Sequence changes in a minibinder against PTS lactose/cellobiose transporter subunit IIA

The target was PTS lactose/cellobiose transporter subunit IIA from Aerococcus.

Target sequence: MDKADERLILELISNSARASDLCDEALEAAKQGVFQQSDILLHQAEEAIAEAHDCQFSLLTKQAQGEDVEVNILMVHGQDHLNRATISHKFTLELCVVYKKLFKQL

Starting binder sequence: DDDSVDELAADILRQLLESKSDRKKDTILVLARYMIEKRVRITPAQAREIARLAKARYGGDPAVLDLVFALAAKNGHSDDDRRRRRRRR

Predicted starting complex, target first:
Amino acid sequence: MDKADERLILELISNSARASDLCDEALEAAKQGVFQQSDILLHQAEEAIAEAHDCQFSLLTKQAQGEDVEVNILMVHGQDHLNRATISHKFTLELCVVYKKLFKQL
Amino acid sequence: DDDSVDELAADILRQLLESKSDRKKDTILVLARYMIEKRVRITPAQAREIARLAKARYGGDPAVLDLVFALAAKNGHSDDDRRRRRRRR
Repeated sequence: MDKADERLILELISNSARASDLCDEALEAAKQGVFQQSDILLHQAEEAIAEAHDCQFSLLTKQAQGEDVEVNILMVHGQDHLNRATISHKFTLELCVVYKKLFKQL
Repeated sequence: DDDSVDELAADILRQLLESKSDRKKDTILVLARYMIEKRVRITPAQAREIARLAKARYGGDPAVLDLVFALAAKNGHSDDDRRRRRRRR
């Protein structure tokens, strides 16, 4: 596997894992009523997801240009991590709305 | 370069081991196996840190411990040790 491709796959994994952790942190902040912090963390998670998508796009573009991009277990796992992070982000956004409504009732 | 990609892989493994999420185990296993197969170079300090984190976070999980300790033992050679041997005076 080309080192440039390896770097893209590793960055895809890193950004996806970071995005998931930021979503978890944002939910904990929302549970504590610290909504400015939860909003910052969710924005950072969105940025990490965008970086992961850029890595995915770069790999797809190389393949479309006829480069031999090997599909291996690391790449498959990286794509799975990106999907998990994207879903986690969407659910965390919705849960934060619920916590904001709950805190307004106090 | 090759050294910067190896550094990135080691940093990502450390990041995954430090995560408080319980959903990182499968990625840790896949990455550690990949690093062993590709003979990713790690420093003795990196080897100690990943072993420490694995013991602290996954001490009850032999699959994670065995693989991370194997990586640390197998790939934990220092560039300084090799360069000292080659440039020895």

All structures and binding outcomes described here were predicted by computer, and none was measured.

The first candidate carried the binder mutations Arg23Glu/Val40Ile. Both sites lay in loops, where Arg23 formed a salt bridge with target Asp24 and Val40 had no steady contact. Predicted affinity rose, and this became the parent sequence. Glu23 only grazed target His81, Ile40 grazed target Glu6, and binder Tyr34 lost contact with target Met1. These contacts did not explain the gain, but the salt bridge appeared dispensable.

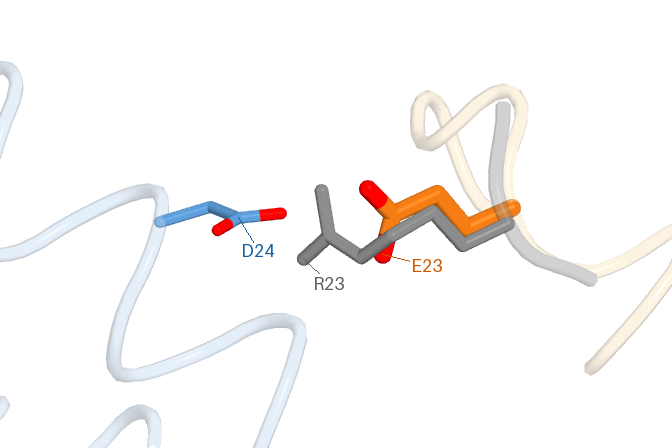
Arg23Glu near target Asp24, with the old side chain in gray, the new one in orange and target residues in blue. These views use one predicted model apiece and draw its polar contacts as dashes; some don't hold up in repeat predictions, and the text doesn't count them.

Ile12Phe/Ser19Lys/Lys24Trp/Ile40Arg came next. Ile12, in the first helix, lay against target Leu10 and Ser14, while Ile40 grazed target Glu6. Ser19, in a loop, hydrogen-bonded to target Asp21, and Lys24, in the second helix, formed a salt bridge with that aspartate and touched target Ala17. Predicted affinity fell sharply, and no reliable binding mode emerged. Added bulk or the loss of both partners of Asp21 could have been responsible.

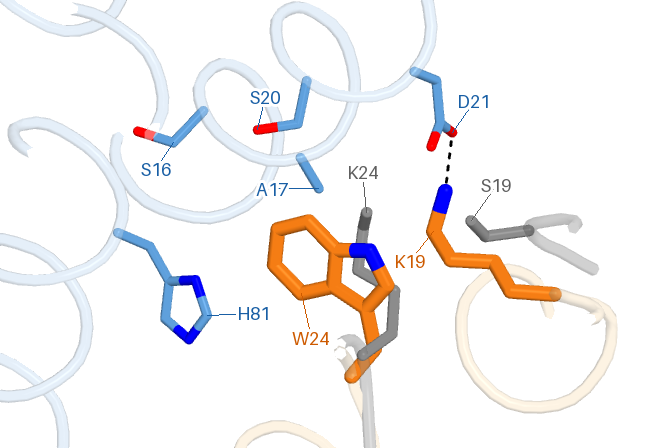
Lys24Trp and Ser19Lys with target Ser16, Ala17, Ser20, Asp21 and His81.

Ala9Thr/Ser19Asp altered a first-helix alanine resting on target Leu10 and the serine bonded to target Asp21. The result was a large fall in predicted affinity, with the binder's placement uncertain. Aspartate may have repelled Asp21, or the branched threonine may have crowded Leu10.

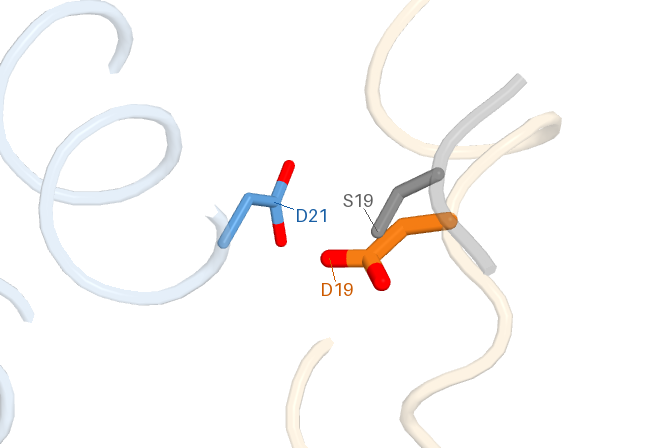
Ser19Asp beside target Asp21.

Asp1Ser/Asp6Ile replaced two acidic residues near the binder's N-terminus, neither in steady contact with the target. Predicted affinity dropped steeply. The new residues made no steady contacts either, but binder Val5 lost target Lys3 and Glu6, suggesting that the start of the first helix had shifted.

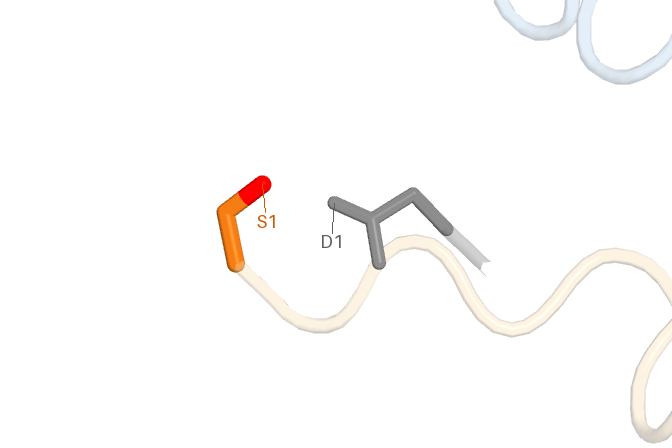
Asp1Ser, with the old binder laid onto the new pose and no target residue close enough to draw.

In Ser19Arg/Glu23His, the serine bonded to target Asp21 was changed along with the glutamate grazing target His81. Predicted affinity fell a long way. Arg19 formed a salt bridge with target Glu25, His23 made a backbone hydrogen bond to target Arg84, and binder Tyr34 regained target Met1. These additions apparently did not offset losing the Asp21 hydrogen bond and the contact between binder Lys24 and target Ala17.

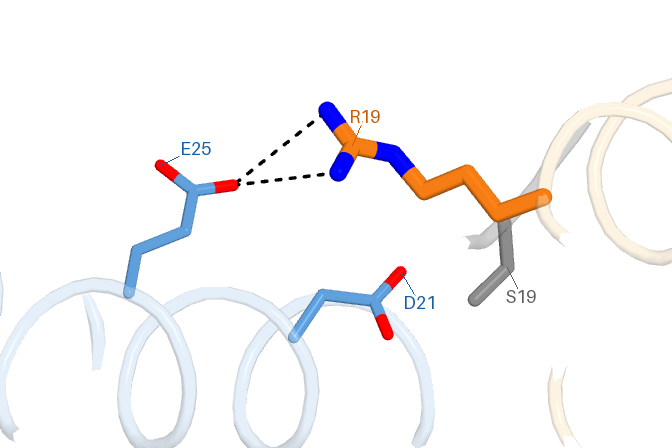
Ser19Arg with target Asp21 and Glu25.

Ile12Val/Tyr34His shortened a side chain in each of the first two helices. Ile12 had touched target Leu10 and Ser14, while Tyr34 lay against target Glu6 and Leu74 and hydrogen-bonded to Glu6. With a rise in predicted affinity, this candidate became the parent sequence. Val12 kept Ser14, and His34 kept Leu74 and the hydrogen bond. Binder Asp6 gained a salt bridge with target Lys3, and binder Gln15 settled against Ser14. One or both smaller residues may have let the helices sit closer to the target.

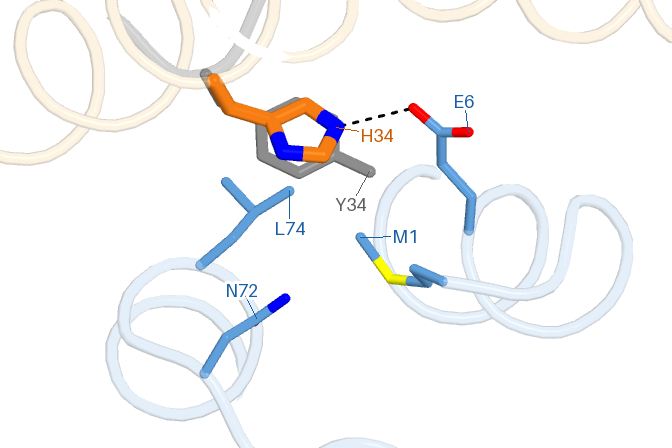
Tyr34His with target Met1, Glu6, Asn72 and Leu74.

The following candidate was Leu8Ala/Val12Phe/Glu23Lys/Lys38Arg. In the first helix, Leu8 covered target Arg7 and Leu10, and Val12 met target Ser14. Glu23 and the second-helix Lys38 only brushed target Arg84 and Met1, respectively. Predicted affinity fell heavily, leaving no dependable complex. Alanine probably removed useful nonpolar surface, and phenylalanine may have been too large, though neither was tested alone.

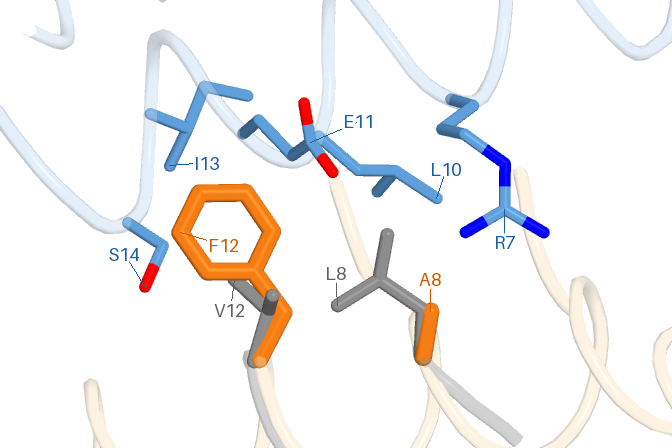
Val12Phe and Leu8Ala laid onto the earlier design's pose, with target Arg7, Leu10, Glu11, Ile13 and Ser14.

Val5Ile/Ser21Asn/Lys38Val/Ile40Phe involved one close contact and three marginal ones. Val5 nestled among target Lys3, Glu6 and Arg7, whereas the loop residue Ser21 skimmed target Asp21 and Asp24, Lys38 target Met1, and Ile40 target Glu6. A large fall in predicted affinity followed. On the target, Ile5 additionally reached Leu10, Asn21 hydrogen-bonded to Asp24, Phe40 lay against Glu6, and Val38 grazed it. However, binder Asp6 lost its salt bridge and Val12 lost target Ser14, as though the extra bulk had displaced the first helix.

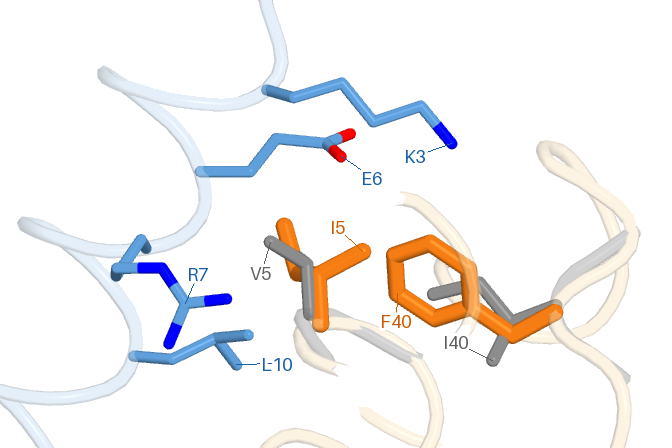
Val5Ile and Ile40Phe with target Lys3, Glu6, Arg7 and Leu10.

Asp2Ala/Lys25Arg changed an aspartate touching target Lys3 and a second-helix lysine with no steady contact. Predicted affinity was essentially unchanged, and the parent sequence was kept. Ala2 still touched Lys3 and Arg25 remained free of the target, so the charge at position 2 seemed unnecessary.

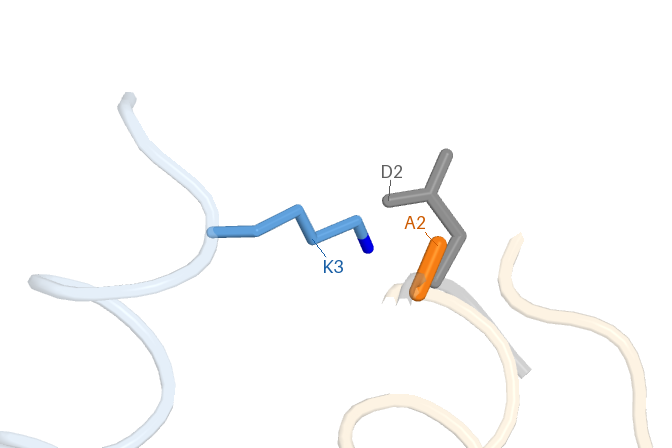
Asp2Ala beside target Lys3.

Val12Ile/Leu31Val restored isoleucine opposite target Ser14 and shortened a second-helix leucine that rested on target Leu74. Predicted affinity fell markedly. Ile12 regained target Leu10, but Val31 scarcely reached target Ile13 and Leu74. Binder Val5, Asp6 and Ala9 lost target Arg7, Lys3 and Leu10, respectively. Enlarging one side chain while shrinking the other may have tilted the helical pair.

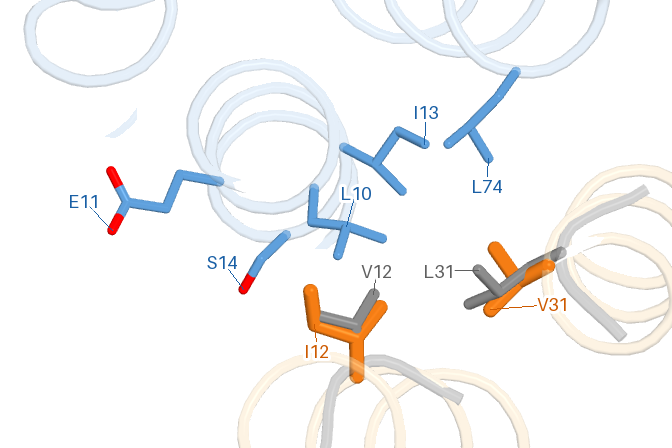
Val12Ile and Leu31Val with target Leu10, Glu11, Ile13, Ser14 and Leu74.

Lys20Pro/Val30Ile concerned a loop lysine without steady contacts and a second-helix valine seated against target Ile73, Leu74 and His77. Predicted affinity fell. Ile30 kept the same partners and Pro20 gained none, while binder Lys24 lost target Ala17. Proline may have reshaped the loop, or isoleucine may have lifted the helix.

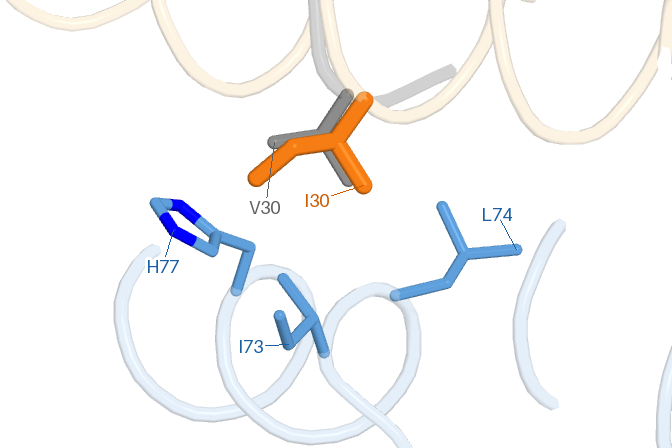
Val30Ile with target Ile73, Leu74 and His77.

In Thr27Ser/Lys38Asn/Ala73Arg/Arg86Tyr, only the second-helix Thr27 had been closely engaged, touching and hydrogen-bonding to target His81. Lys38 brushed target Met1, while Ala73 in the fourth helix and Arg86 in the tail had no steady contacts. Predicted affinity rose, making this the parent sequence. Ser27 touched and hydrogen-bonded to both target His77 and His81, as threonine had in the starting design. The other new residues made no steady contacts, and binder Leu31 loosened from target Leu74. Losing a methyl group plausibly eased the hydroxyl's fit between the histidines, although its contribution was not isolated.

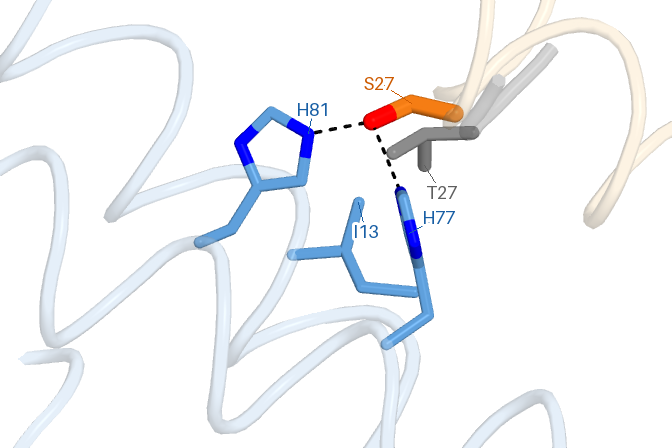
Thr27Ser with target Ile13, His77 and His81.

Asp1Ser/Arg41Leu replaced the terminal aspartate, which now grazed target Arg7, and a loop arginine without steady contacts. Predicted affinity held level, and the parent sequence stayed. Neither new residue engaged the target. This tolerance pointed to Asp6Ile as the likelier cause of the fall with Asp1Ser/Asp6Ile, although the parent sequences differed.

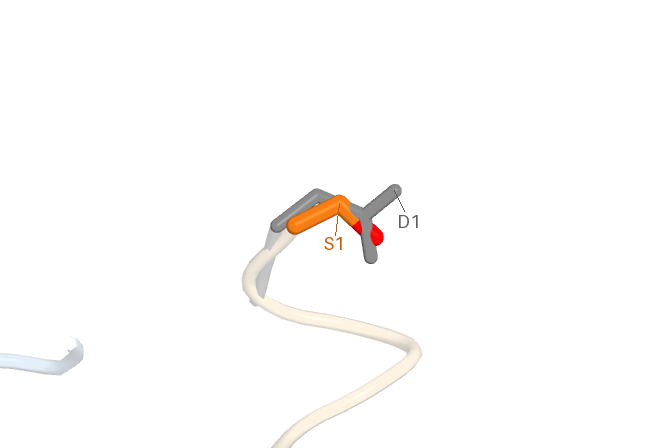
Asp1Ser, with no target residue close enough to draw.

Ser21Asn/Ile40Gln placed amides at two loop positions. Ser21 had lightly touched target Asp21 and Asp24, and Ile40 target Lys3 and Glu6. Predicted affinity declined, even though Asn21 hydrogen-bonded to Asp24 and Gln40 to Glu6. Such peripheral bonds may not have repaid the cost of displacing water.

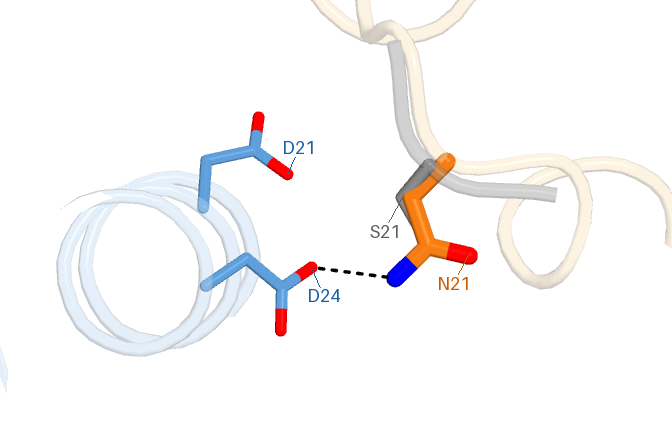
Ser21Asn with target Asp21 and Asp24.

Val5Asp/Val12Ser made two first-helix valines polar, the former lying among target Lys3, Glu6 and Arg7 and the latter against target Ser14. Predicted affinity fell steeply, and the binder could not be placed with confidence. Both sites probably needed nonpolar surface, and aspartate may also have repelled Glu6.

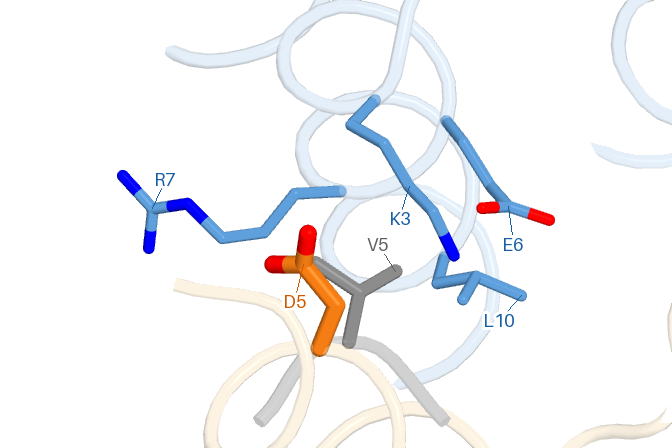
Val5Asp with target Lys3, Glu6, Arg7 and Leu10.

Asp2Lys/Gln15Val/Glu23Lys/His34Val spanned the interface. Asp2 touched target Lys3, Gln15 hydrogen-bonded to the side chain and backbone of target Ser14, and Glu23 skimmed target His81 and Arg84. His34 lay against target Met1, Glu6 and Leu74, hydrogen-bonding to Glu6. The fall in predicted affinity was large, and no trustworthy arrangement was found. Valine side chains could not supply those hydrogen bonds, and the lysines may have been repelled by Lys3 and Arg84.

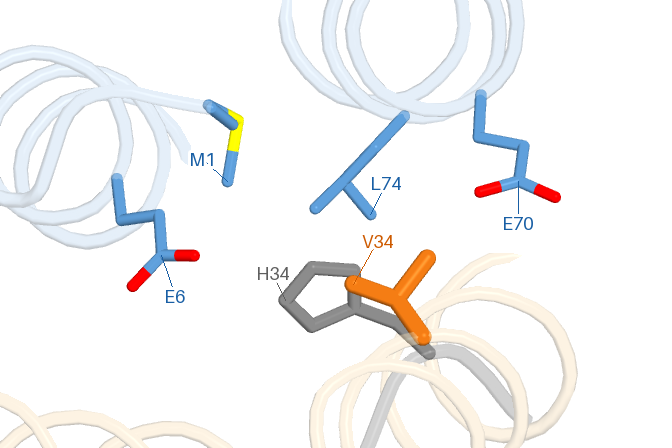
His34Val with target Met1, Glu6, Glu70 and Leu74.

Asp2Ala/Ala9Lys/Leu16Ile/Ser19Tyr changed the binder's partners of target Lys3, Leu10 and Asp21, plus Leu16, a first-helix residue lightly touching target Ile13 and Ala17. Predicted affinity again fell sharply, with no well-defined binding mode. Since Asp2Ala had been tolerated earlier, crowding by Lys9 or Tyr19 seemed more likely, though Ile16 could not be excluded.

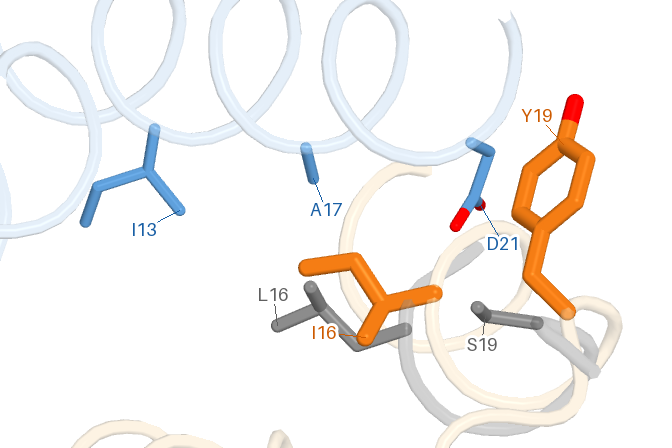
Ser19Tyr and Leu16Ile laid onto the earlier design's pose, with target Ile13, Ala17 and Asp21.

The best design overall combined Arg23Glu/Val40Ile, Ile12Val/Tyr34His and Thr27Ser/Lys38Asn/Ala73Arg/Arg86Tyr. Its predicted affinity was far above that of the starting design, and its interface was modelled with confidence.

Final binder sequence: DDDSVDELAADVLRQLLESKSDEKKDSILVLARHMIENRIRITPAQAREIARLAKARYGGDPAVLDLVFALARKNGHSDDDRRRRYRRR

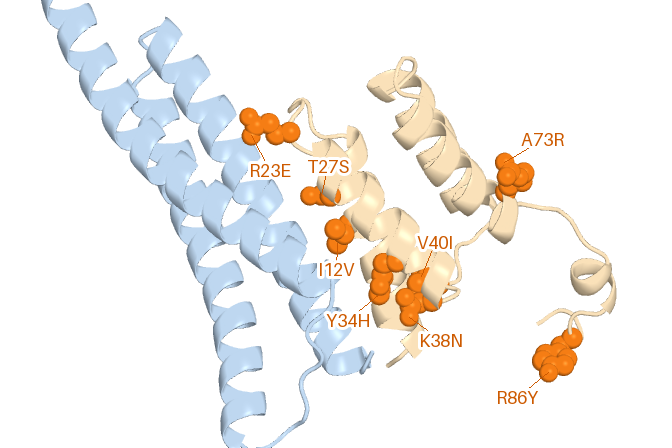
The final complex, with the target in pale blue, the binder in pale orange and side chains differing from the start as orange spheres.

Although every candidate combined mutations, the predictions as a whole favored compact side chains on the binder's first two helices. Nonpolar Val5, Leu8, Ala9 and Val12 covered the target helix from Lys3 to Ser14, while Val30 met target Ile73, Leu74 and His77. The favored polar residues matched specific target partners: Asp6 for Lys3, Ser4 for Arg7, Gln15 for Ser14, Ser19 and Lys24 for Asp21, Ser27 for His77 and His81, and His34 for Glu6. The changes to avoid, by these predictions, were added bulk at binder positions 9 and 12, polar replacements for Val5 and Val12, and substitution of Ser19, which accompanied a large fall each time. Extra contacts at the rim brought no predicted benefit when established ones were lost.